Fitting a nanobody to a molybdopterin synthase sulfur carrier subunit

An exposed protein strand poses a mixed chemical problem: its backbone offers hydrogen bonds, while its side chains alternate between oily and polar. The site on this target, the molybdopterin synthase sulfur carrier subunit from Thermodesulfobacteriota, combines such a strand with nearby loops and the end of a helix. Nothing here is measured in an assay; all structures and effects on binding are a model's predictions.

Target sequence: MGLLFMALKVFLSSTLRKYYPGYESSAGIDFHLEEGTSVAALLRNLKIPQKWVKIVMVDGVNAAFDHPLEGNERVAFFPPVGGG

Starting nanobody: QVQLVESGGGLVQAGGSLRLSCAASGRTFSDFTFGWFRQAPGKEREFVAAISSLGGRTYYADSVKGRFTISRDNAKNTVYLQMNSLKPEDTAVYYCAAADLGPILTTTAGIYDYWGQGTQVTVSS

Co-folded model of the target and the binder:
């Protein structure tokens, strides 16, 4: 891992932003985590209930909740369709 | 509920050292990630250093790497910032902040839920 991949960036879509009211969407949120941390573990530590996340994108590719993260990815979370 | 109280700030000559303390009370200290931020007059608040919930991981702003060390003492519920080789550019109000993120660190101030009142550090040339 080179210096270009120093942090995980998390992007929260739509109603998921309520979990982090200070969220500034233009750059995502920088997080530093241990290599091998799963998407599910990330959500647990962020206090975002997994049931409120319909789609997970890791570097533009759909991923399962048990997907292990390396710590340098762009991760986007999307809620269920239909609102709140 | 978590309360944070900083101490240890003051006036110091360039090249000197200070050690800031952040005493935490409330919920279990060991579950929290802590950060130090600073704000100079007329500037935006900037990230200084962070330490993970059990102290296993640290992360530093480039401007302080090699000069500042963040640490924590879980028995004393206290986070420290050892500041060595201080420069006039380090003059700022220093804030301790906490987030319930377990082993995860962040440089983004908006993610931290709990903040201290700040302690002034002034470095004279």
């Amino acid at each position: 891992m080179g210096l270009l991949f120093m942090a995980l960036k998390v992007f929260l879509s739509s109603t998921l932003r309520k979990y982090y009211p200070g969220y500034e969407s233009s750059a995502g949120i920088d997080f530093h985590l241990e290599e091998g941390t799963s998407v599910a573990a990330l959500l647990r530590n962020l206090k975002i209930p997994q049931k409120w996340v319909k789609i997970v994108m890791v570097d533009g590719v759909n991923a399962a909740f048990d997907h292990p993260l390396e710590g340098n990815e762009r991760v986007a979370f999307f809620p269920p369709v239909g609102g709140g | 509920q978590v309360q944070l109280v900083e101490s240890g700030g003051g006036l110091v000559q360039a090249g000197g050292s200070l050690r800031l303390s952040c005493a935490a009370s409330g919920r279990t200290f060991s579950d929290f990630t802590f950060g130090w931020f600073r704000q100079a007059p007329g500037k935006e608040r900037e990230f200084v250093a962070a330490i993970s919930s059990l102290g296993g991981r640290t992360y530093y702003a480039d401007s302080v790497k090699g000069r500042f060390t963040i640490s924590r003492d879980n028995a004393k519920n206290t986070v420290y910032l050892q500041m060595n080789s201080l420069k006039p550019e380090d003059t700022a109000v220093y804030y301790c902040a906490a987030a319930d993120l377990g082993p995860i660190l962040t440089t983004t101030a908006g993610i931290y839920d709990y903040w201290g009142q700040g302690t002034q550090v002034t470095v004279s040339s």

Numbering runs sequentially along each chain, without an antibody scheme. Each round makes substitutions in the parent, the best nanobody so far, and is judged against it. At the start, the binder's CDR3 loop supplies most of the interface, with some help from CDR2.

What does G102K do in CDR3, where the glycine only grazes target Asn45? The variant ranks worse and has no reliable pose. Glycine allows unusual backbone angles, so losing it might strain this version of the loop, but no contacts are available to confirm that.

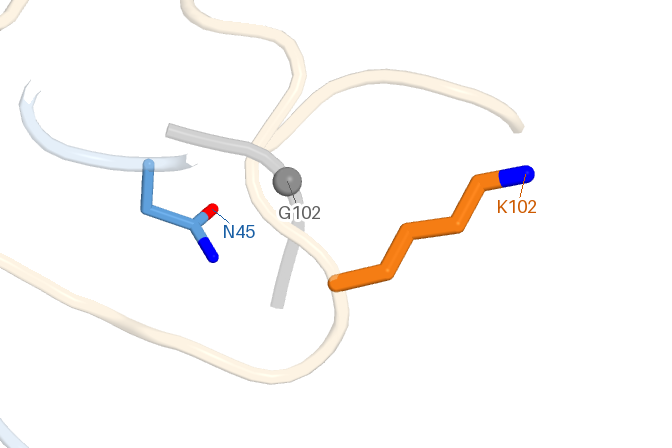
G102K beside target Asn45, with the old side chain gray, the new one orange and target residues blue. In every panel, a dashed line is a polar contact in that particular model; a bond that most other predictions lack is treated as absent in the text.

How does R57I+L105V+G110I fare? In CDR2, Arg57 brushes target His32, Leu33 and Glu34. In CDR3, Leu105 pairs its backbone with target His32, and Gly110 lies lightly against target Gly22. The combination comes out behind in the prediction. Its placement is uncertain, and the loss cannot be assigned to any one substitution.

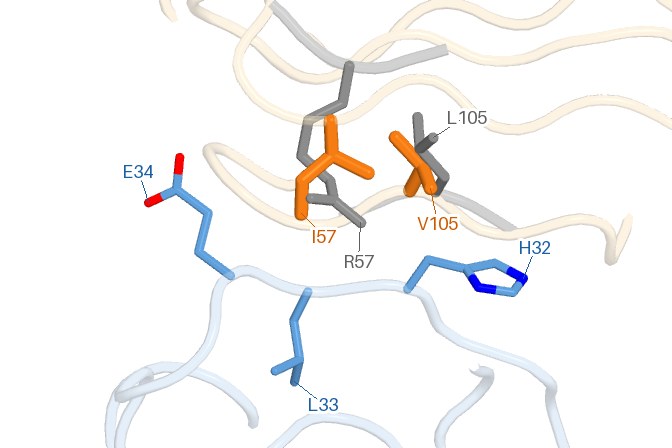
R57I and L105V near target His32, Leu33 and Glu34.

What about L105V+G110I, with Arg57 left in place? Again the substitutions fall on the backbone partner of target His32 and the glycine by target Gly22. This pair also underperforms in silico, with no dependable pose, so R57I is not needed for the loss. Both new residues branch close to the backbone, which may be awkward for the starting loop.

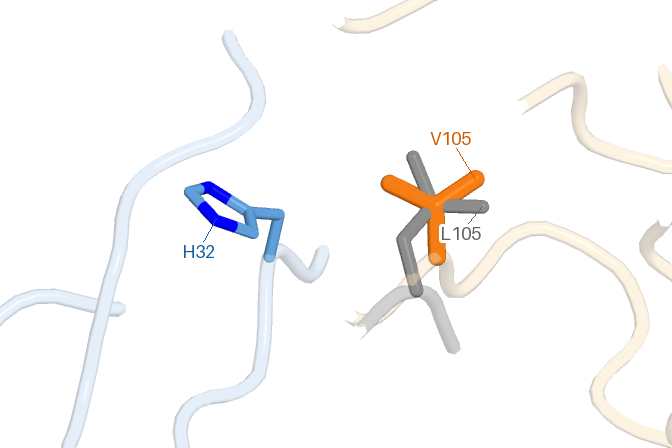
L105V next to target His32.

Where does T33S+D100V+I111M land? The binder's Thr33, in CDR1, has no lasting target contact. In CDR3, Asp100 forms a salt bridge with target Lys47, and Ile111 rests on target Tyr20, Ile29 and Phe31. The set is expected to reduce affinity, and the binding mode is unresolved. Valine cannot make the salt bridge and methionine is floppier than isoleucine; either could contribute.

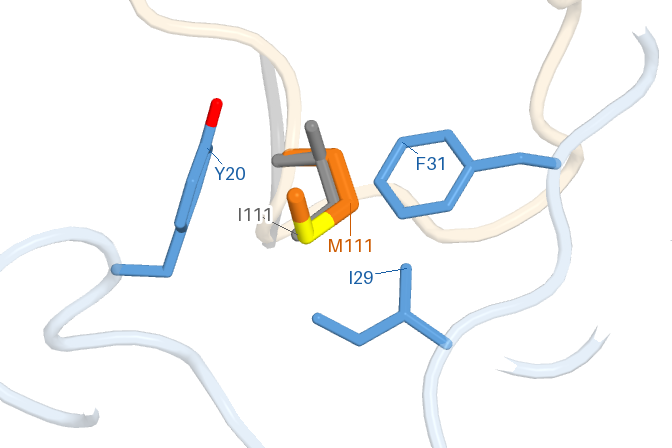
I111M by target Tyr20, Ile29 and Phe31, with the variant overlaid on the parent's pose.

What follows from Y59D+L105V? Tyr59 in CDR2 lies against target His32, the residue whose backbone pairs with Leu105. The variant ranks worse and cannot be placed with confidence. Trading an aromatic ring for a short, charged group plausibly removes cover from the histidine, though the valine's share is unknown.

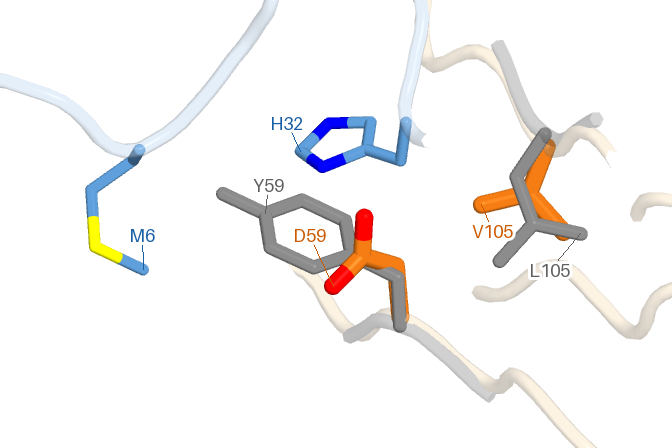
Y59D and L105V near target Met6 and His32, superimposed on the parent's pose.

What happens with G102K+T106S+G110I? The two glycines just reach target Asn45 and Gly22, while Thr106 hydrogen-bonds to the backbone of target Asp30 and touches target Phe31. This design comes out ahead in the prediction and becomes the parent.

Ile110 now lies across target Tyr20, Gly22, Tyr23 and Ile29, Lys102 bonds through its backbone to target Asn45, and Ser106 keeps the threonine's contacts. The binder's Leu101 shifts from target Leu46 to Asn45, and the Asp100 salt bridge disappears. Covering the hydrophobic patch is a likely gain, but G102K and G110I both appeared in earlier losses, so the benefit seems to depend on the combination.

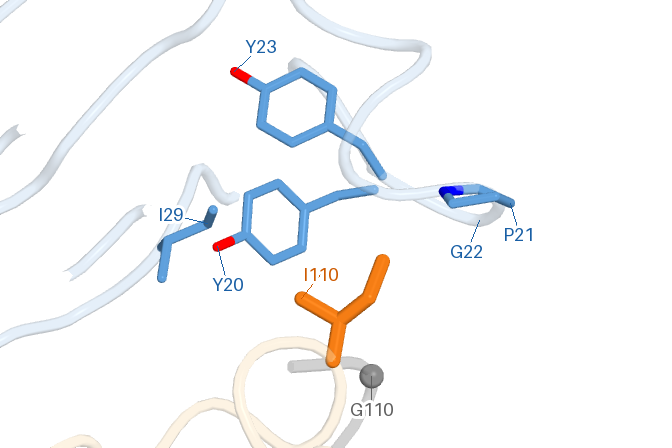
G110I among target Tyr20, Pro21, Gly22, Tyr23 and Ile29.

How does the prediction respond to Y59F+D100E+S106A? In the new parent, Tyr59 touches target Phe5 and His32, the backbone of Asp100 bonds to target Lys47, and Ser106 engages target Asp30 and Phe31. The variant ranks far worse, with no trustworthy pose. Two hydroxyls go at once, and the serine's is the more obvious suspect because it bonds to the target backbone.

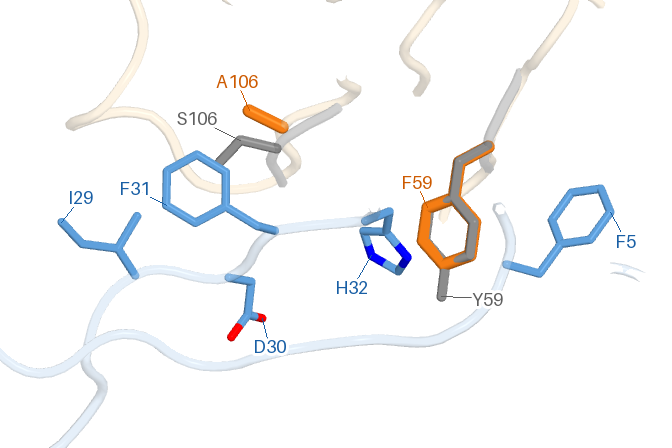
Y59F and S106A near target Phe5, Asp30, Phe31 and His32, laid over the parent's pose.

What is the effect of T108R+D113N in CDR3? Thr108 sits on target Ile29 and bonds to the backbone of target Asp30, whereas Asp113 has no steady partner on the target. The pair is expected to reduce affinity sharply, and no clear pose emerges. A long arginine may not fit where a compact threonine both packs and bonds, although D113N could also disturb the loop.

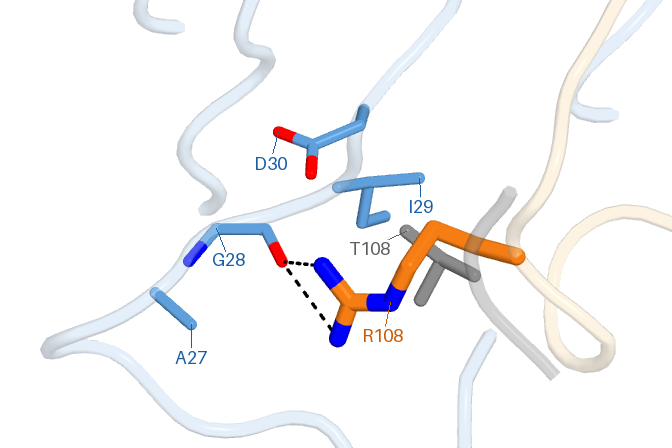
T108R beside target Ala27, Gly28, Ile29 and Asp30.

How does CDR3 take P103N+I104A? Pro103 makes no consistent target contact, and Ile104 packs against target Phe31, Leu33 and Asn45. The design outperforms the parent in silico by a wide margin and replaces it.

Asn103 reaches target Glu34, while Ala104 keeps only Phe31. The binder's Arg57 and Leu105 pick up target Phe5, and Leu101 moves onto target Phe31 as Ser106 leaves it. Removing a rigid proline and a bulky neighbor may let the loop settle more comfortably, but the two effects are not separated.

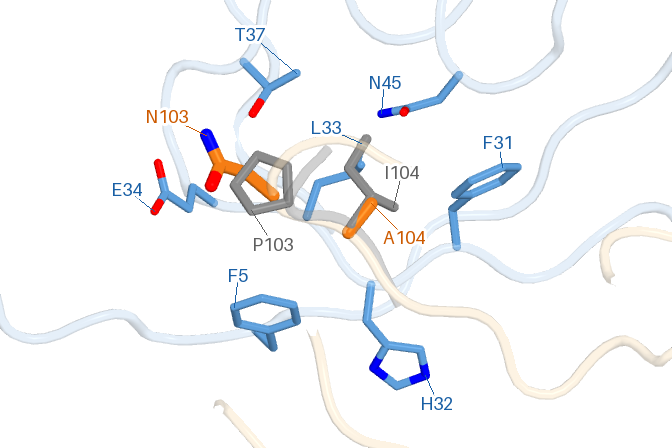
P103N and I104A near target Phe31, Leu33, Glu34 and Asn45.

What comes of S52R+N103Y+T107V? Ser52 in CDR2 touches target Phe5; in CDR3, Asn103 touches target Glu34 and Thr107 hydrogen-bonds to target Asp30. The variant comes out far behind in the prediction. Arg52 gains a salt bridge with Glu34 and Tyr103 packs on that same residue, but Val107 only leans on Asp30. Placing a methyl where a hydroxyl served the carboxylate is a plausible cost, as is crowding around Glu34.

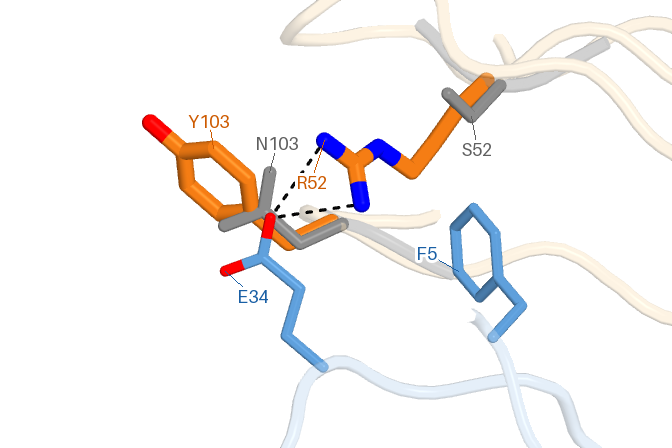
S52R and N103Y with target Phe5 and Glu34.

Where does G56R+R57I+L105V rank? Gly56 in CDR2 has no regular target contact. Arg57 bonds to the backbone of target Met1 and touches target Phe5, and Leu105 packs on target Phe5 and His32 while pairing with the His32 backbone. The design ranks better, and all three substitutions are carried forward.

Arg56 forms a salt bridge with target Glu34, Ile57 rests on target Leu33, and Val105 keeps both kinds of contact with His32. Shifting the positive charge along by one position appears to match charge to acid and isoleucine to leucine. R57I and L105V featured in earlier losses, so their value probably depends on their surroundings.

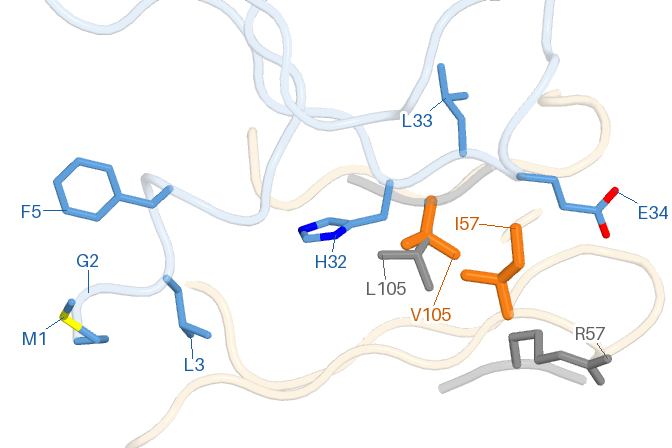
R57I and L105V near target Met1, Phe5, His32, Leu33 and Glu34.

What does F32L do in CDR1, where the binder's Phe32 has no stable contact with the target? It ranks about the same, and the parent stays. Leu32 is likewise off the interface, which probably explains the tolerance. Ile57 picks up target His32 without evident benefit.

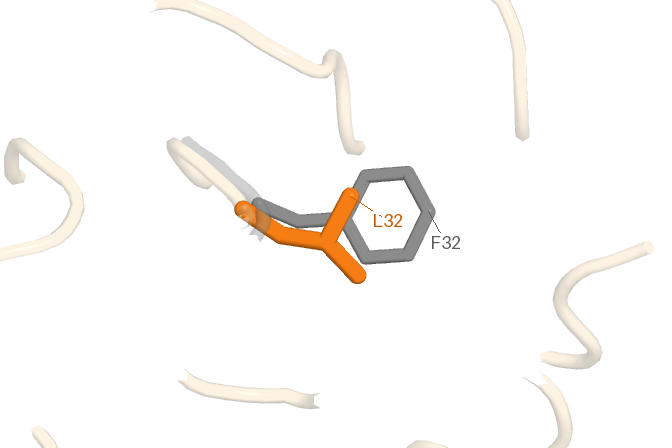
F32L, with no target residue near enough to draw.

How does I111Y fare, given that Ile111 nestles against target Tyr20, Ile29 and Phe31? It underperforms heavily in silico. Tyr111 keeps Tyr20 and Phe31 but exchanges Ile29 for target Leu46. Ser106 and Thr107 lose their bonds to target Asp30, and Thr108 leaves Ile29.

New contacts, including an Asp100 salt bridge to target Arg44 and backbone pairing between Asn103 and target Glu34, do not compensate. The larger ring seems to lever this part of CDR3 off the strand.

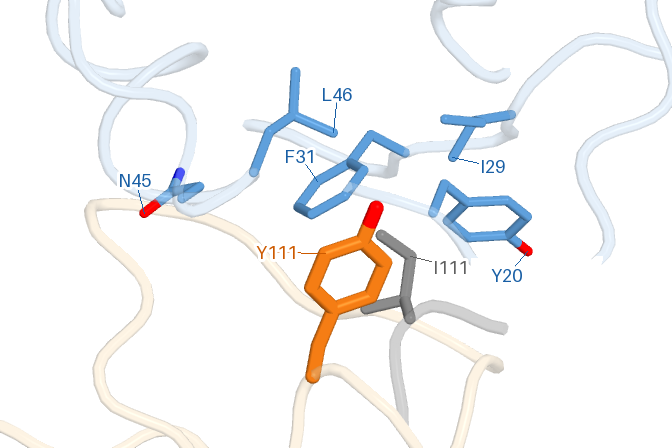
I111Y amid target Tyr20, Ile29, Phe31, Asn45 and Leu46.

What about V105Y+T107R? Val105 packs and pairs backbones with target His32, and Thr107 bonds to target Asp30. A large reduction in affinity is expected. Yet Tyr105 adds a hydrogen bond to His32 and a contact with target Phe5, while Arg107 bonds to His32 and forms a salt bridge with Asp30. Meanwhile, Arg56 loses target Glu34 and Ile57 loses target Leu33, suggesting that the added bulk displaces CDR2.

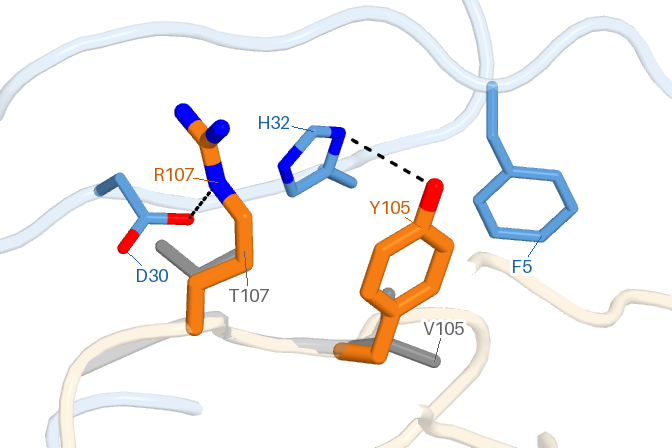
V105Y and T107R with target Phe5, Asp30 and His32.

What does S53N bring to CDR2, where Ser53 makes no sustained target contact? It is expected to enhance affinity and joins the parent. Asn53 also stays off the target, but Ile57 gains target His32, and both Ser106 and the backbone of Thr107 gain bonds to target Asp30. The effect is presumably indirect, perhaps through loop shape; the contacts do not show how it arises.

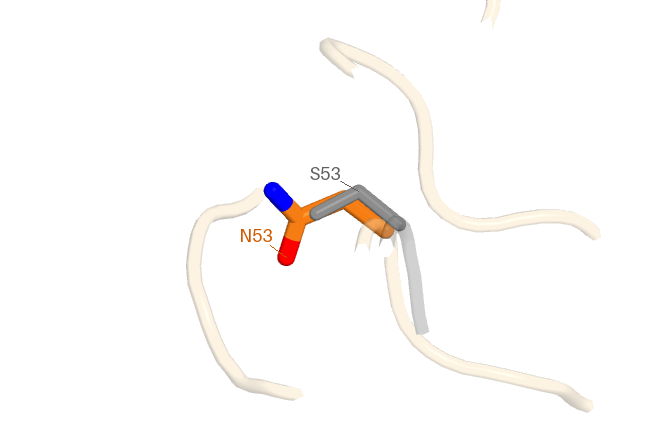
S53N, with no target residue within drawing range.

How does R56G+S106N+T107I compare? Arg56 holds the salt bridge to target Glu34, while Ser106 and Thr107 both hydrogen-bond to target Asp30. The variant ranks far worse and has no convincing pose. Removing the charge and both small hydroxyl side chains probably weakens the hold on both acids together.

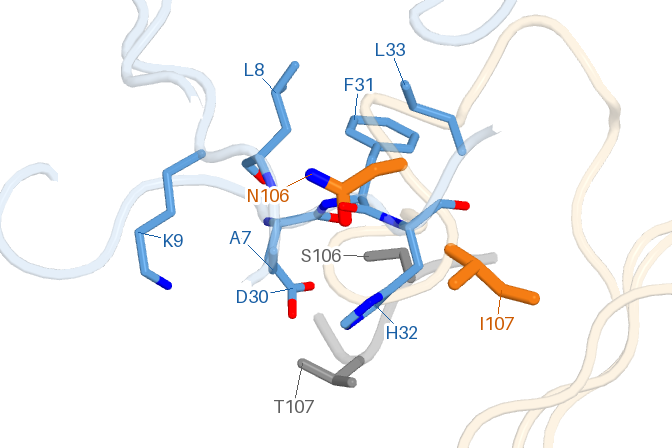
S106N and T107I near target Asp30, Phe31 and His32, overlaid on the parent's pose.

What results from Y59F+V105Q? Both Tyr59 and Val105 pack against target His32, and the valine also pairs with its backbone. The pair falls far behind in the prediction. Phe59 and Gln105 preserve those contacts, and the glutamine adds a bond to His32, but Ser106 and Thr107 lose part of their grip on target Asp30. A subtle shift of CDR3 may be responsible, though neither substitution is tested alone.

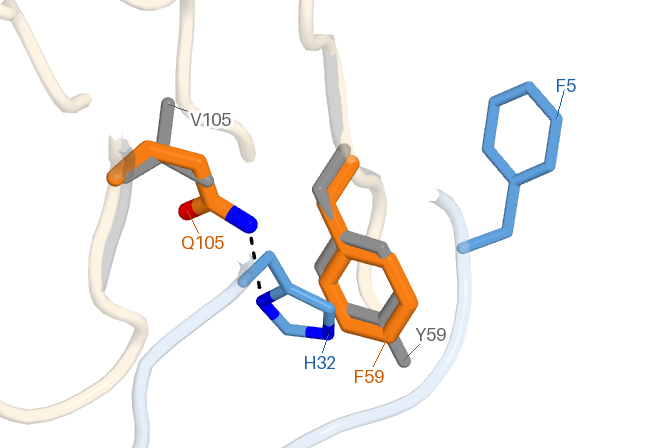
Y59F and V105Q beside target Phe5 and His32.

The best design overall carries S53N+G56R+R57I+G102K+P103N+I104A+L105V+T106S+G110I. It ranks far better than the starting nanobody, and its interface is predicted with confidence.

Final nanobody: QVQLVESGGGLVQAGGSLRLSCAASGRTFSDFTFGWFRQAPGKEREFVAAISNLGRITYYADSVKGRFTISRDNAKNTVYLQMNSLKPEDTAVYYCAAADLKNAVSTTAIIYDYWGQGTQVTVSS

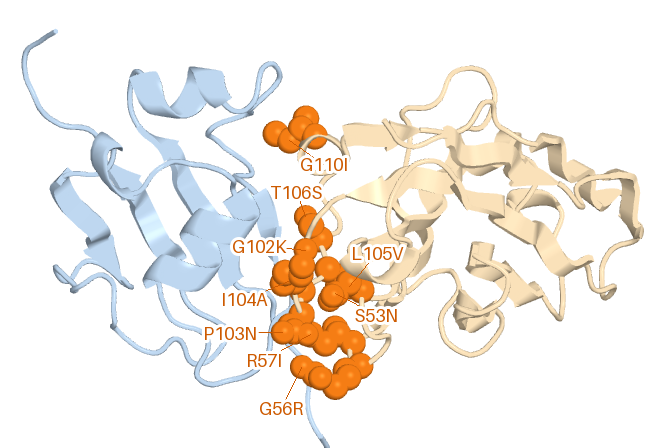
The final complex, with the target pale blue, the binder pale orange and side chains that differ from the start as orange spheres.

The predictions favor a binder that follows the target's strand closely. Target Asp30 is best served by small hydroxyl residues: Ser106, Thr107 and Thr108. Target His32 takes backbone pairing from a modest aliphatic residue at binder position 105, with Tyr59 alongside. Isoleucines at 110 and 111 cover the patch formed by target Tyr20, Tyr23, Ile29 and Phe31. At one flank, Arg56 meets target Glu34 and Ile57 covers target Leu33. At the other, Leu101 packs on target Phe31 and Asn45, while Asp100 and Lys102 bond through their backbones to target Lys47 and Asn45. The loop also does well with Asn103 and a small Ala104, supported by Asn53 away from the interface.

The predictions disfavor tyrosine at 111, along with combinations that put long side chains at 105, replace Tyr59 or strip hydroxyls from 106 to 108. Most of these preferences come from grouped substitutions and may depend on context. An extra salt bridge or hydrogen bond is not favored when it comes at the expense of the existing hold on target Asp30 or Glu34.